# Mutations in a minibinder against a PqqD family chaperone

The target was a PqqD family peptide modification chaperone from Agromyces.

Target sequence: MTPAYRPSAATAQLVQDDVRYAAVLPSGPIVVFDGVAELIWAEACGGPAATIVDRVAASTGTEPDEIREDVERFVAELVTLGLLVSGDL

Starting binder sequence: NFKRIVPFQEEGETPIDQLVEFFEMKLKIIGRPLRNTKLKLMYITEEGEEFNIDIDIDKNGEPIVTVDTKSKEAAKEAKEKLERVLAQ

This is the structural model for those sequences.
Amino acid sequence: MTPAYRPSAATAQLVQDDVRYAAVLPSGPIVVFDGVAELIWAEACGGPAATIVDRVAASTGTEPDEIREDVERFVAELVTLGLLVSGDL
Amino acid sequence: NFKRIVPFQEEGETPIDQLVEFFEMKLKIIGRPLRNTKLKLMYITEEGEEFNIDIDIDKNGEPIVTVDTKSKEAAKEAKEKLERVLAQ
Repeated sequence: MTPAYRPSAATAQLVQDDVRYAAVLPSGPIVVFDGVAELIWAEACGGPAATIVDRVAASTGTEPDEIREDVERFVAELVTLGLLVSGDL
Repeated sequence: NFKRIVPFQEEGETPIDQLVEFFEMKLKIIGRPLRNTKLKLMYITEEGEEFNIDIDIDKNGEPIVTVDTKSKEAAKEAKEKLERVLAQ
């Protein structure tokens, strides 16, 4: 079993110019994120949860330890907002 | 800050109507008219129905809407409703 994140059921997303608009329909607010936030979403949904920070760090040319707290907090916020759920690859 | 939160309240009763309302609200955020842009709209209903929708808008503002979903009826409905929104 390899833990990973994916968009929750009932989550609508729109992507334009590397900006993501996401909401849990019908009642959730629209969350708008771009830049590093969009990258974090893509990595969270695109591979094992355990390596999200490492993959974001590699893509941004930064050290994992410099960004770990911020990345983990953002992913936790997306889960709290109901946009992401944990699953298995 | 990694995100913005925009209030959004739906009145649509069906999954497709809710998706179209979501798209309408996003258009209000970015304004109109749209030109020379590509949008990807994605949705998985609570029942597991997946919609992957590409919207290509040319330099004159003319849209091409392509809906990828299992049901031909759902694809037709989504395409027609999204085209209606884009024509406004």

All structures and binding effects here came from computation, not experiment.

## Phe8Ile

Binder loop residue Phe8 rested against target Pro29 and Ile30. Replacing it with isoleucine was predicted to be neutral, so the starting sequence remained the working design. Ile8 touched target Gly28 and Ile30, while binder Ile29 lost contact with that isoleucine. A smaller hydrophobic side chain apparently sufficed.

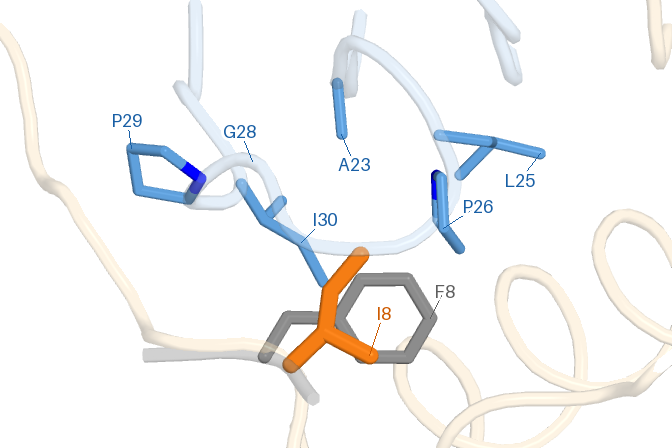
Phe8Ile, with the old side chain gray, the new one orange and target residues including Gly28, Pro29 and Ile30 blue. Here and below, any dashes link polar atoms that lie close in one sampled model; only those that persist from model to model count as bonds in the text.

## Phe2Tyr, Phe8Tyr, Lys40Glu and Leu41Phe

Phe2 had touched target Ala37, Ile40, Asp70 and Phe74, and Phe8 target Pro29 and Ile30. In the binder's second strand, Lys40 had paired backbones with target Val15, and Leu41 had met target Leu14. Computed binding went down sharply. No reliable pose emerged, leaving the cause unclear.

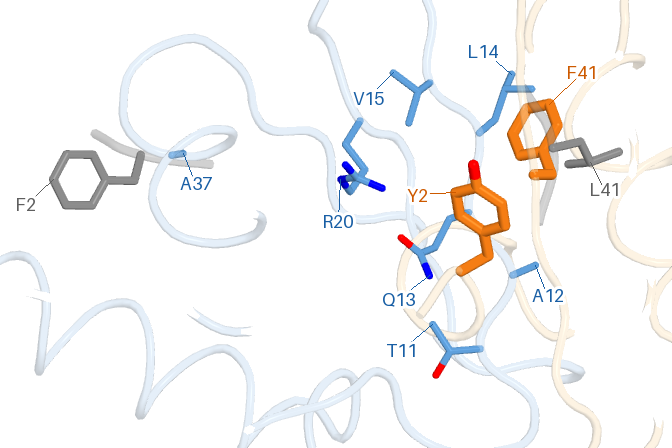
Phe2Tyr and Leu41Phe laid onto the earlier pose, with target Leu14, Val15 and Ala37.

## Phe8Tyr, Phe22Tyr, Lys26Arg and Leu39Arg

Besides Phe8, this mutant changed helix residue Phe22, which covered a broad target patch including Ala12, Ala23 and Ile30, and Lys26 and Leu39, which both contacted target Leu14 and Gln16. It was predicted to be strongly deleterious and could not be placed with confidence. Adding a hydroxyl and a charge against nonpolar surface may have been costly.

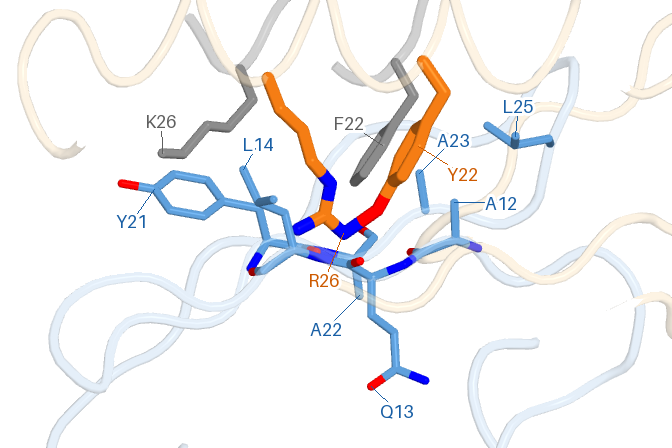
Phe22Tyr and Lys26Arg laid onto the earlier pose, with target Leu14, Tyr21 and Ala23.

## Lys3Met and Leu39Met

Loop residue Lys3 had lain against target Val31, Phe74 and Leu81 and formed a salt bridge with Glu77; Leu39 had touched target Leu14 and Gln16. The double mutant was predicted to bind more tightly and became the working design. Both methionines kept the same neighbors, although the salt bridge disappeared. Met3 plausibly suited its largely hydrophobic surroundings better than lysine, but neither mutation was tested alone.

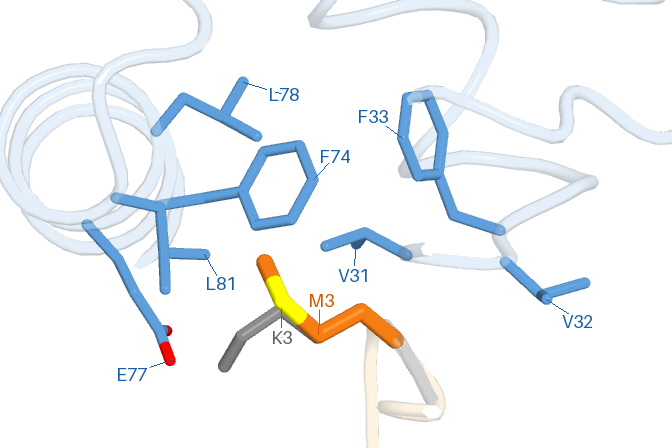
Lys3Met with target Val31, Phe74, Glu77 and Leu81.

## Met3Leu, Arg4Lys, Phe8Trp and Met42Glu

Met3 had sat by target Phe74, and Phe8 by target Ile30, while Arg4 and Met42 made backbone hydrogen bonds to target Val32 and Gln13, respectively. This mutant was far inferior by the score. Without a trustworthy pose, the loss could not be traced to any one mutation.

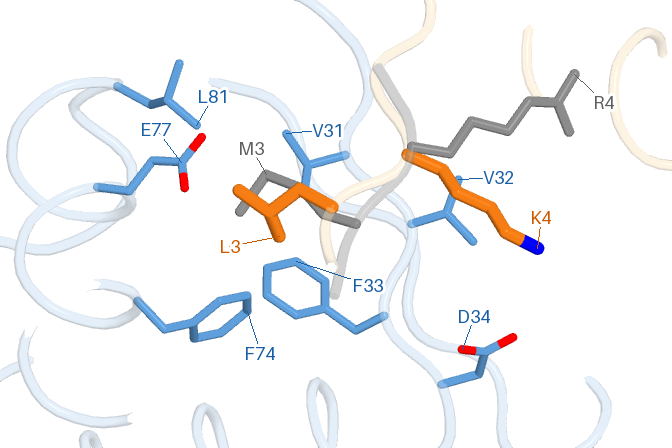
Met3Leu and Arg4Lys with target Val31, Val32 and Phe74.

## Phe2Tyr, Val6Met, Phe8Val and Gln18Phe

Phe2 had contacted the target's helices, Val6 and Phe8 its Ile30, and Gln18 its Leu25 and Pro26. Much weaker binding was predicted, and the placement was uncertain. Both mutants containing Phe2Tyr had now fared badly, though each carried other mutations.

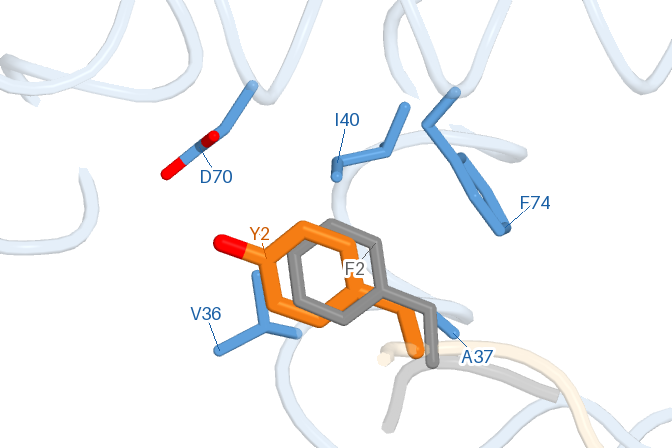
Phe2Tyr with target Ala37, Ile40, Asp70 and Phe74.

## Phe8Gln and Leu19Trp

Phe8 had leaned on target Ile30, whereas helix residue Leu19 only grazed target Ala12 and Leu25. Computed binding fell steeply, with no dependable pose. Glutamine may have sacrificed hydrophobic contact, or tryptophan may have crowded the interface.

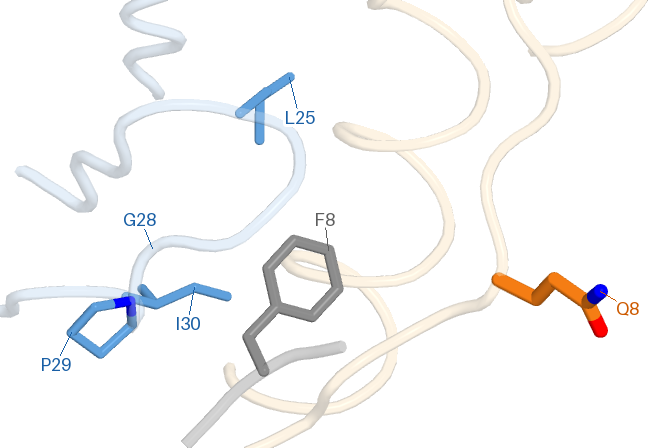
Phe8Gln laid onto the earlier pose, with target Leu25, Pro29 and Ile30.

## Met3Leu and Met42Tyr

Met3 had touched target Val31, Phe74, Glu77 and Leu81, and Met42 had paired with target Gln13. The combination was predicted to be highly deleterious. Leu3 gained target Phe33 but lost Leu81. Tyr42 met target Ala9 and made its backbone bond to Ala10 instead, which binder Glu46 no longer touched. This suggested that the strand pairing had slipped.

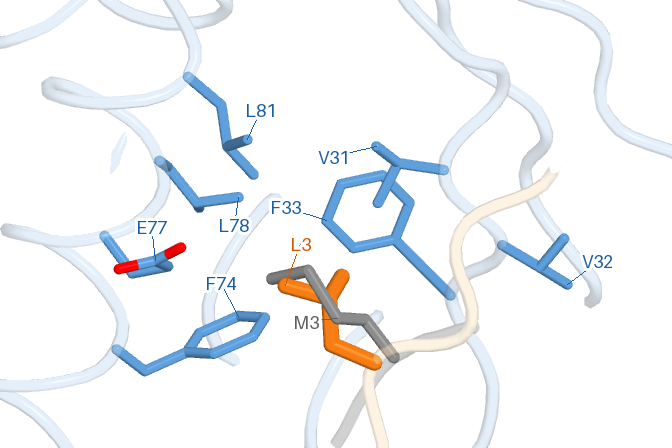
Met3Leu with target Val31, Phe33, Phe74 and Leu81.

## Glu10Met

Loop residue Glu10 had touched target Pro26. Methionine left computed binding about the same and was not kept. It added contact with target Leu25 and a backbone hydrogen bond to Pro26, so extra contacts alone did not guarantee a gain.

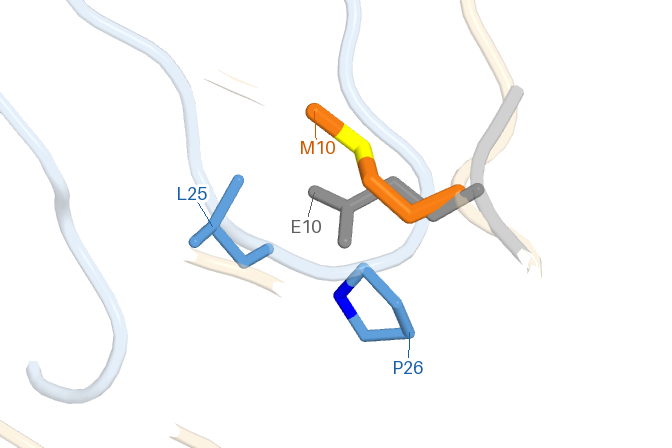
Glu10Met with target Leu25 and Pro26.

## Glu46Lys

Glu46, in the loop after the second strand, had rested on target Ala10. Reversing its charge was predicted to be neutral, and the working design stood. Lys46 kept that contact, and charge probably mattered little beside an alanine.

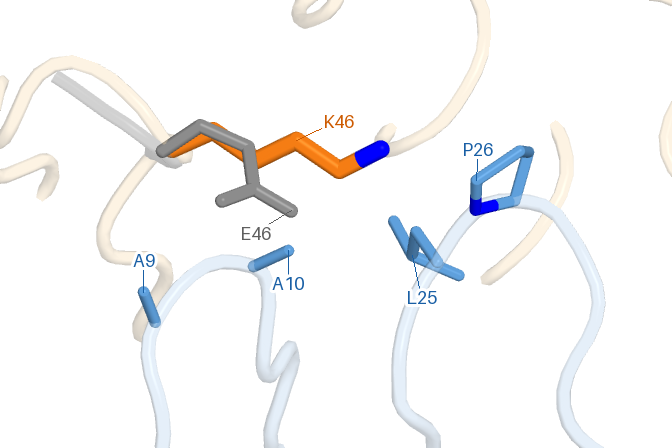
Glu46Lys with target Ala9 and Ala10.

## Ile29Trp and Ile44Met

Helix residue Ile29 had touched target Ile30, and strand residue Ile44 had hydrogen-bonded to target Ala10. The mutant was roughly equal by the score and was not adopted. Trp29 made no consistent contact, suggesting that the old one was dispensable. Met44 preserved the bond, which used only backbone atoms.

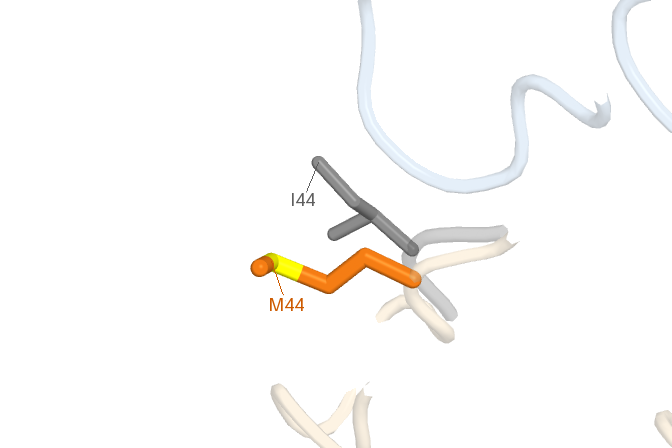
Ile44Met, with no target residue close enough to draw.

## Met3Leu, Ile5Lys, Phe8Ile and Ile44Phe

Met3 had reached target Leu81, while Ile5, Phe8 and Ile44 met target Pro29, Ile30 and Ala10, respectively. The mutant was predicted to bind more weakly. Leu3 again gained target Phe33 and lost Leu81, this time also losing Glu77, although Lys5 picked up Leu81. Branched leucine may have fitted less well than methionine, but the other mutations could have contributed.

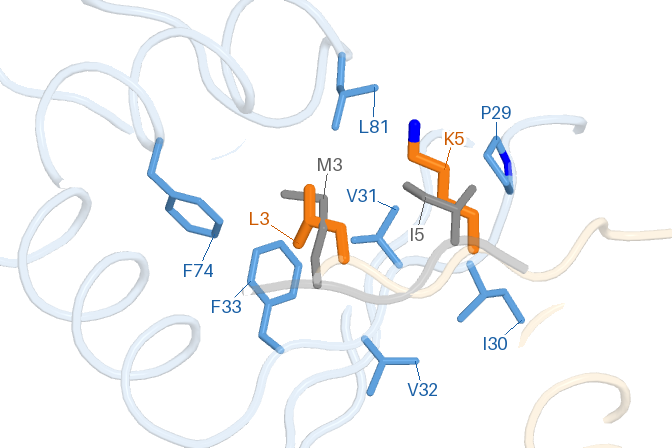
Met3Leu and Ile5Lys with target Pro29, Phe33, Phe74 and Leu81.

## Pro7Ile

Pro7, just after the binder's first strand, had only brushed target Pro29. With isoleucine there, computed binding went far down and no pose was convincing. So slight a contact hardly explained the loss; proline's rigid backbone may have shaped the loop.

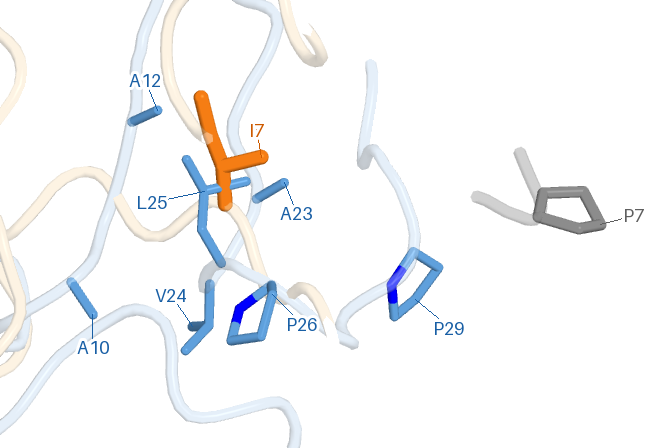
Pro7Ile laid onto the earlier pose, with target Leu25, Pro26 and Pro29.

## Gln18Tyr and Thr37His

Helix residue Gln18 had contacted target Leu25 and Pro26, and strand residue Thr37 had met target Gln16. The pair proved far inferior by the score and gave no reliable complex. Either ring might have been too bulky for its site.

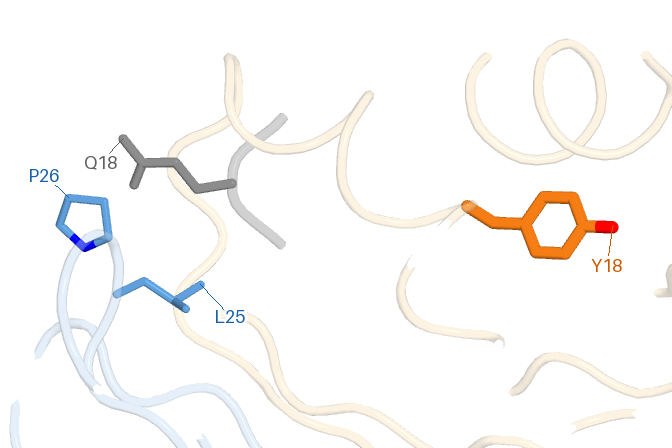
Gln18Tyr laid onto the earlier pose, with target Leu25 and Pro26.

## Lys26Val

From the helix, Lys26 had lain against target Leu14 and Tyr21 and hydrogen-bonded to Gln16. Valine was predicted to be beneficial and entered the working design. It kept both packing partners without the hydrogen bond, while binder Ile29 gained target Tyr21 and binder Gln18 lost target Leu25. A compact nonpolar group likely covered this patch without the cost of partly burying a charge.

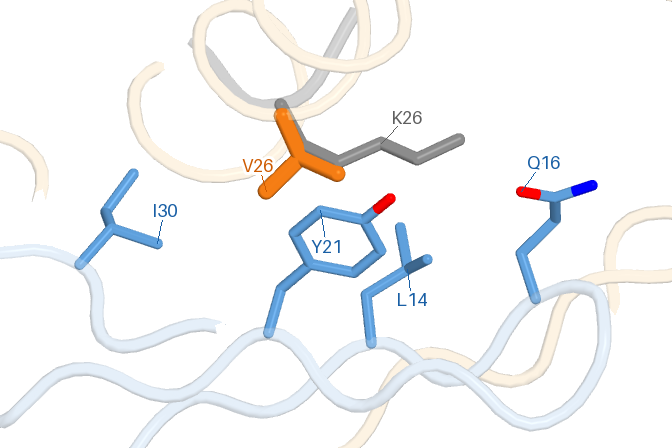
Lys26Val with target Leu14, Gln16 and Tyr21.

## Arg4Trp and Gln18Val

Arg4 had paired backbones with target Val32, and Gln18 had touched target Pro26. Computed binding went down. Trp4 kept the bond and also lay against Val32, while Val18 added target Leu25, so the contacts did not explain the decline.

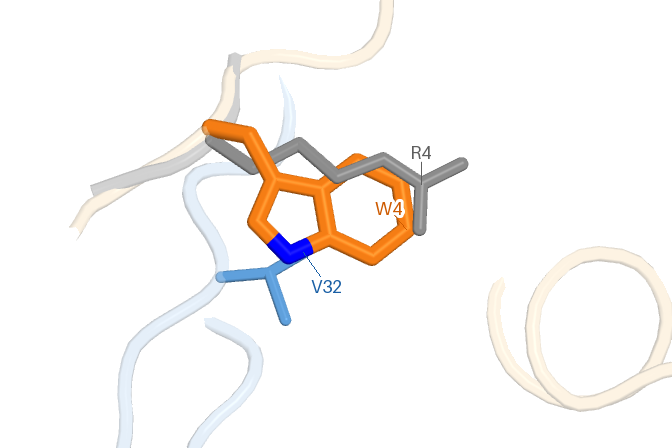
Arg4Trp with target Val32.

## Gln9Val, Glu10Ala, Met39Leu and Glu46Pro

Loop residue Gln9 had lacked a lasting partner. Glu10 had touched target Pro26, Met39 target Leu14 and Gln16, and Glu46 target Ala10. This mutant was superior by the score, and all four mutations were kept.

Val9 grazed target Pro26 and Ser27, Ala10 added a backbone bond to Pro26, and Leu39 and Pro46 retained their predecessors' contacts. Binder Phe8 gained target Leu25, and Ile44 gained target Pro7 and Ala9, while Phe22 lost target Leu14 and Thr37 lost target Gln16. The loops may have settled into a better fit, but no mutation could be credited individually.

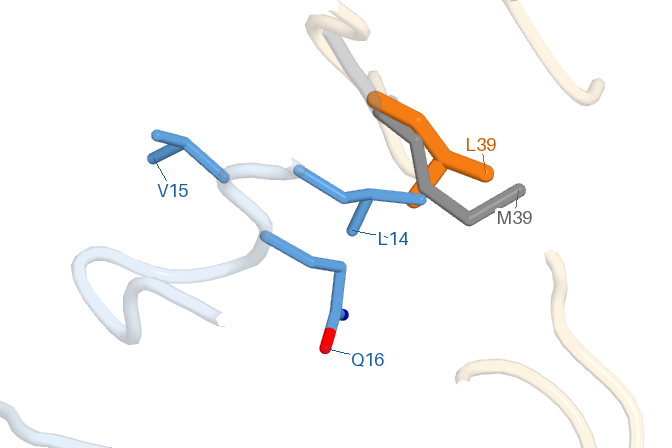
Met39Leu with target Leu14, Val15 and Gln16.

## The final design and what the predictions favored

The best design carried Lys3Met, Gln9Val, Glu10Ala, Lys26Val and Glu46Pro, with position 39 back at leucine. It was predicted to bind far more tightly than the start, with a confidently modelled interface.

Final binder sequence: NFMRIVPFVAEGETPIDQLVEFFEMVLKIIGRPLRNTKLKLMYITPEGEEFNIDIDIDKNGEPIVTVDTKSKEAAKEAKEKLERVLAQ

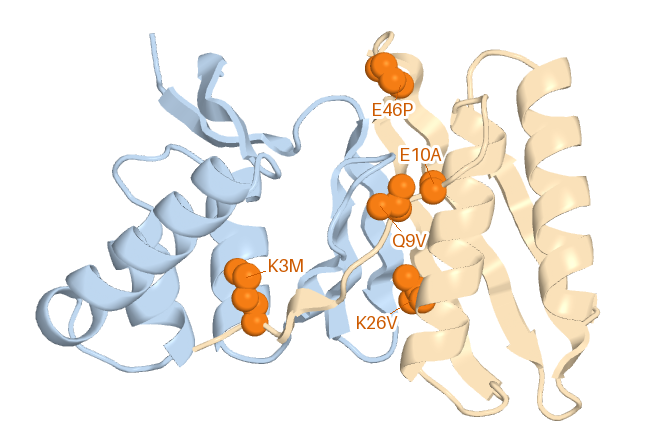
The final complex, with the target pale blue, the binder pale orange and side chains differing from the start as orange spheres.

The predictions favored backbone pairing along two target strands: binder Arg4 and Val6 with target Val32 and Ile30, and binder Lys40, Met42 and Ile44 with the target stretch from Ala10 to Val15. Binder aromatics Phe22 and Tyr43 supplied broad contact. A small hydrophobic residue was preferred at position 26, against target Leu14 and Tyr21, and the better designs placed methionine at position 3, against target Val31, Phe74 and Leu81. Position 8 accepted phenylalanine or isoleucine, while 10 and 46 were tolerant.

The clearest mutation to avoid was Pro7Ile. On evidence from combinations only, the predictions also disfavored leucine at binder position 3, tyrosine at 2 or 22, aromatic rings at 18, and glutamate or tyrosine at 42.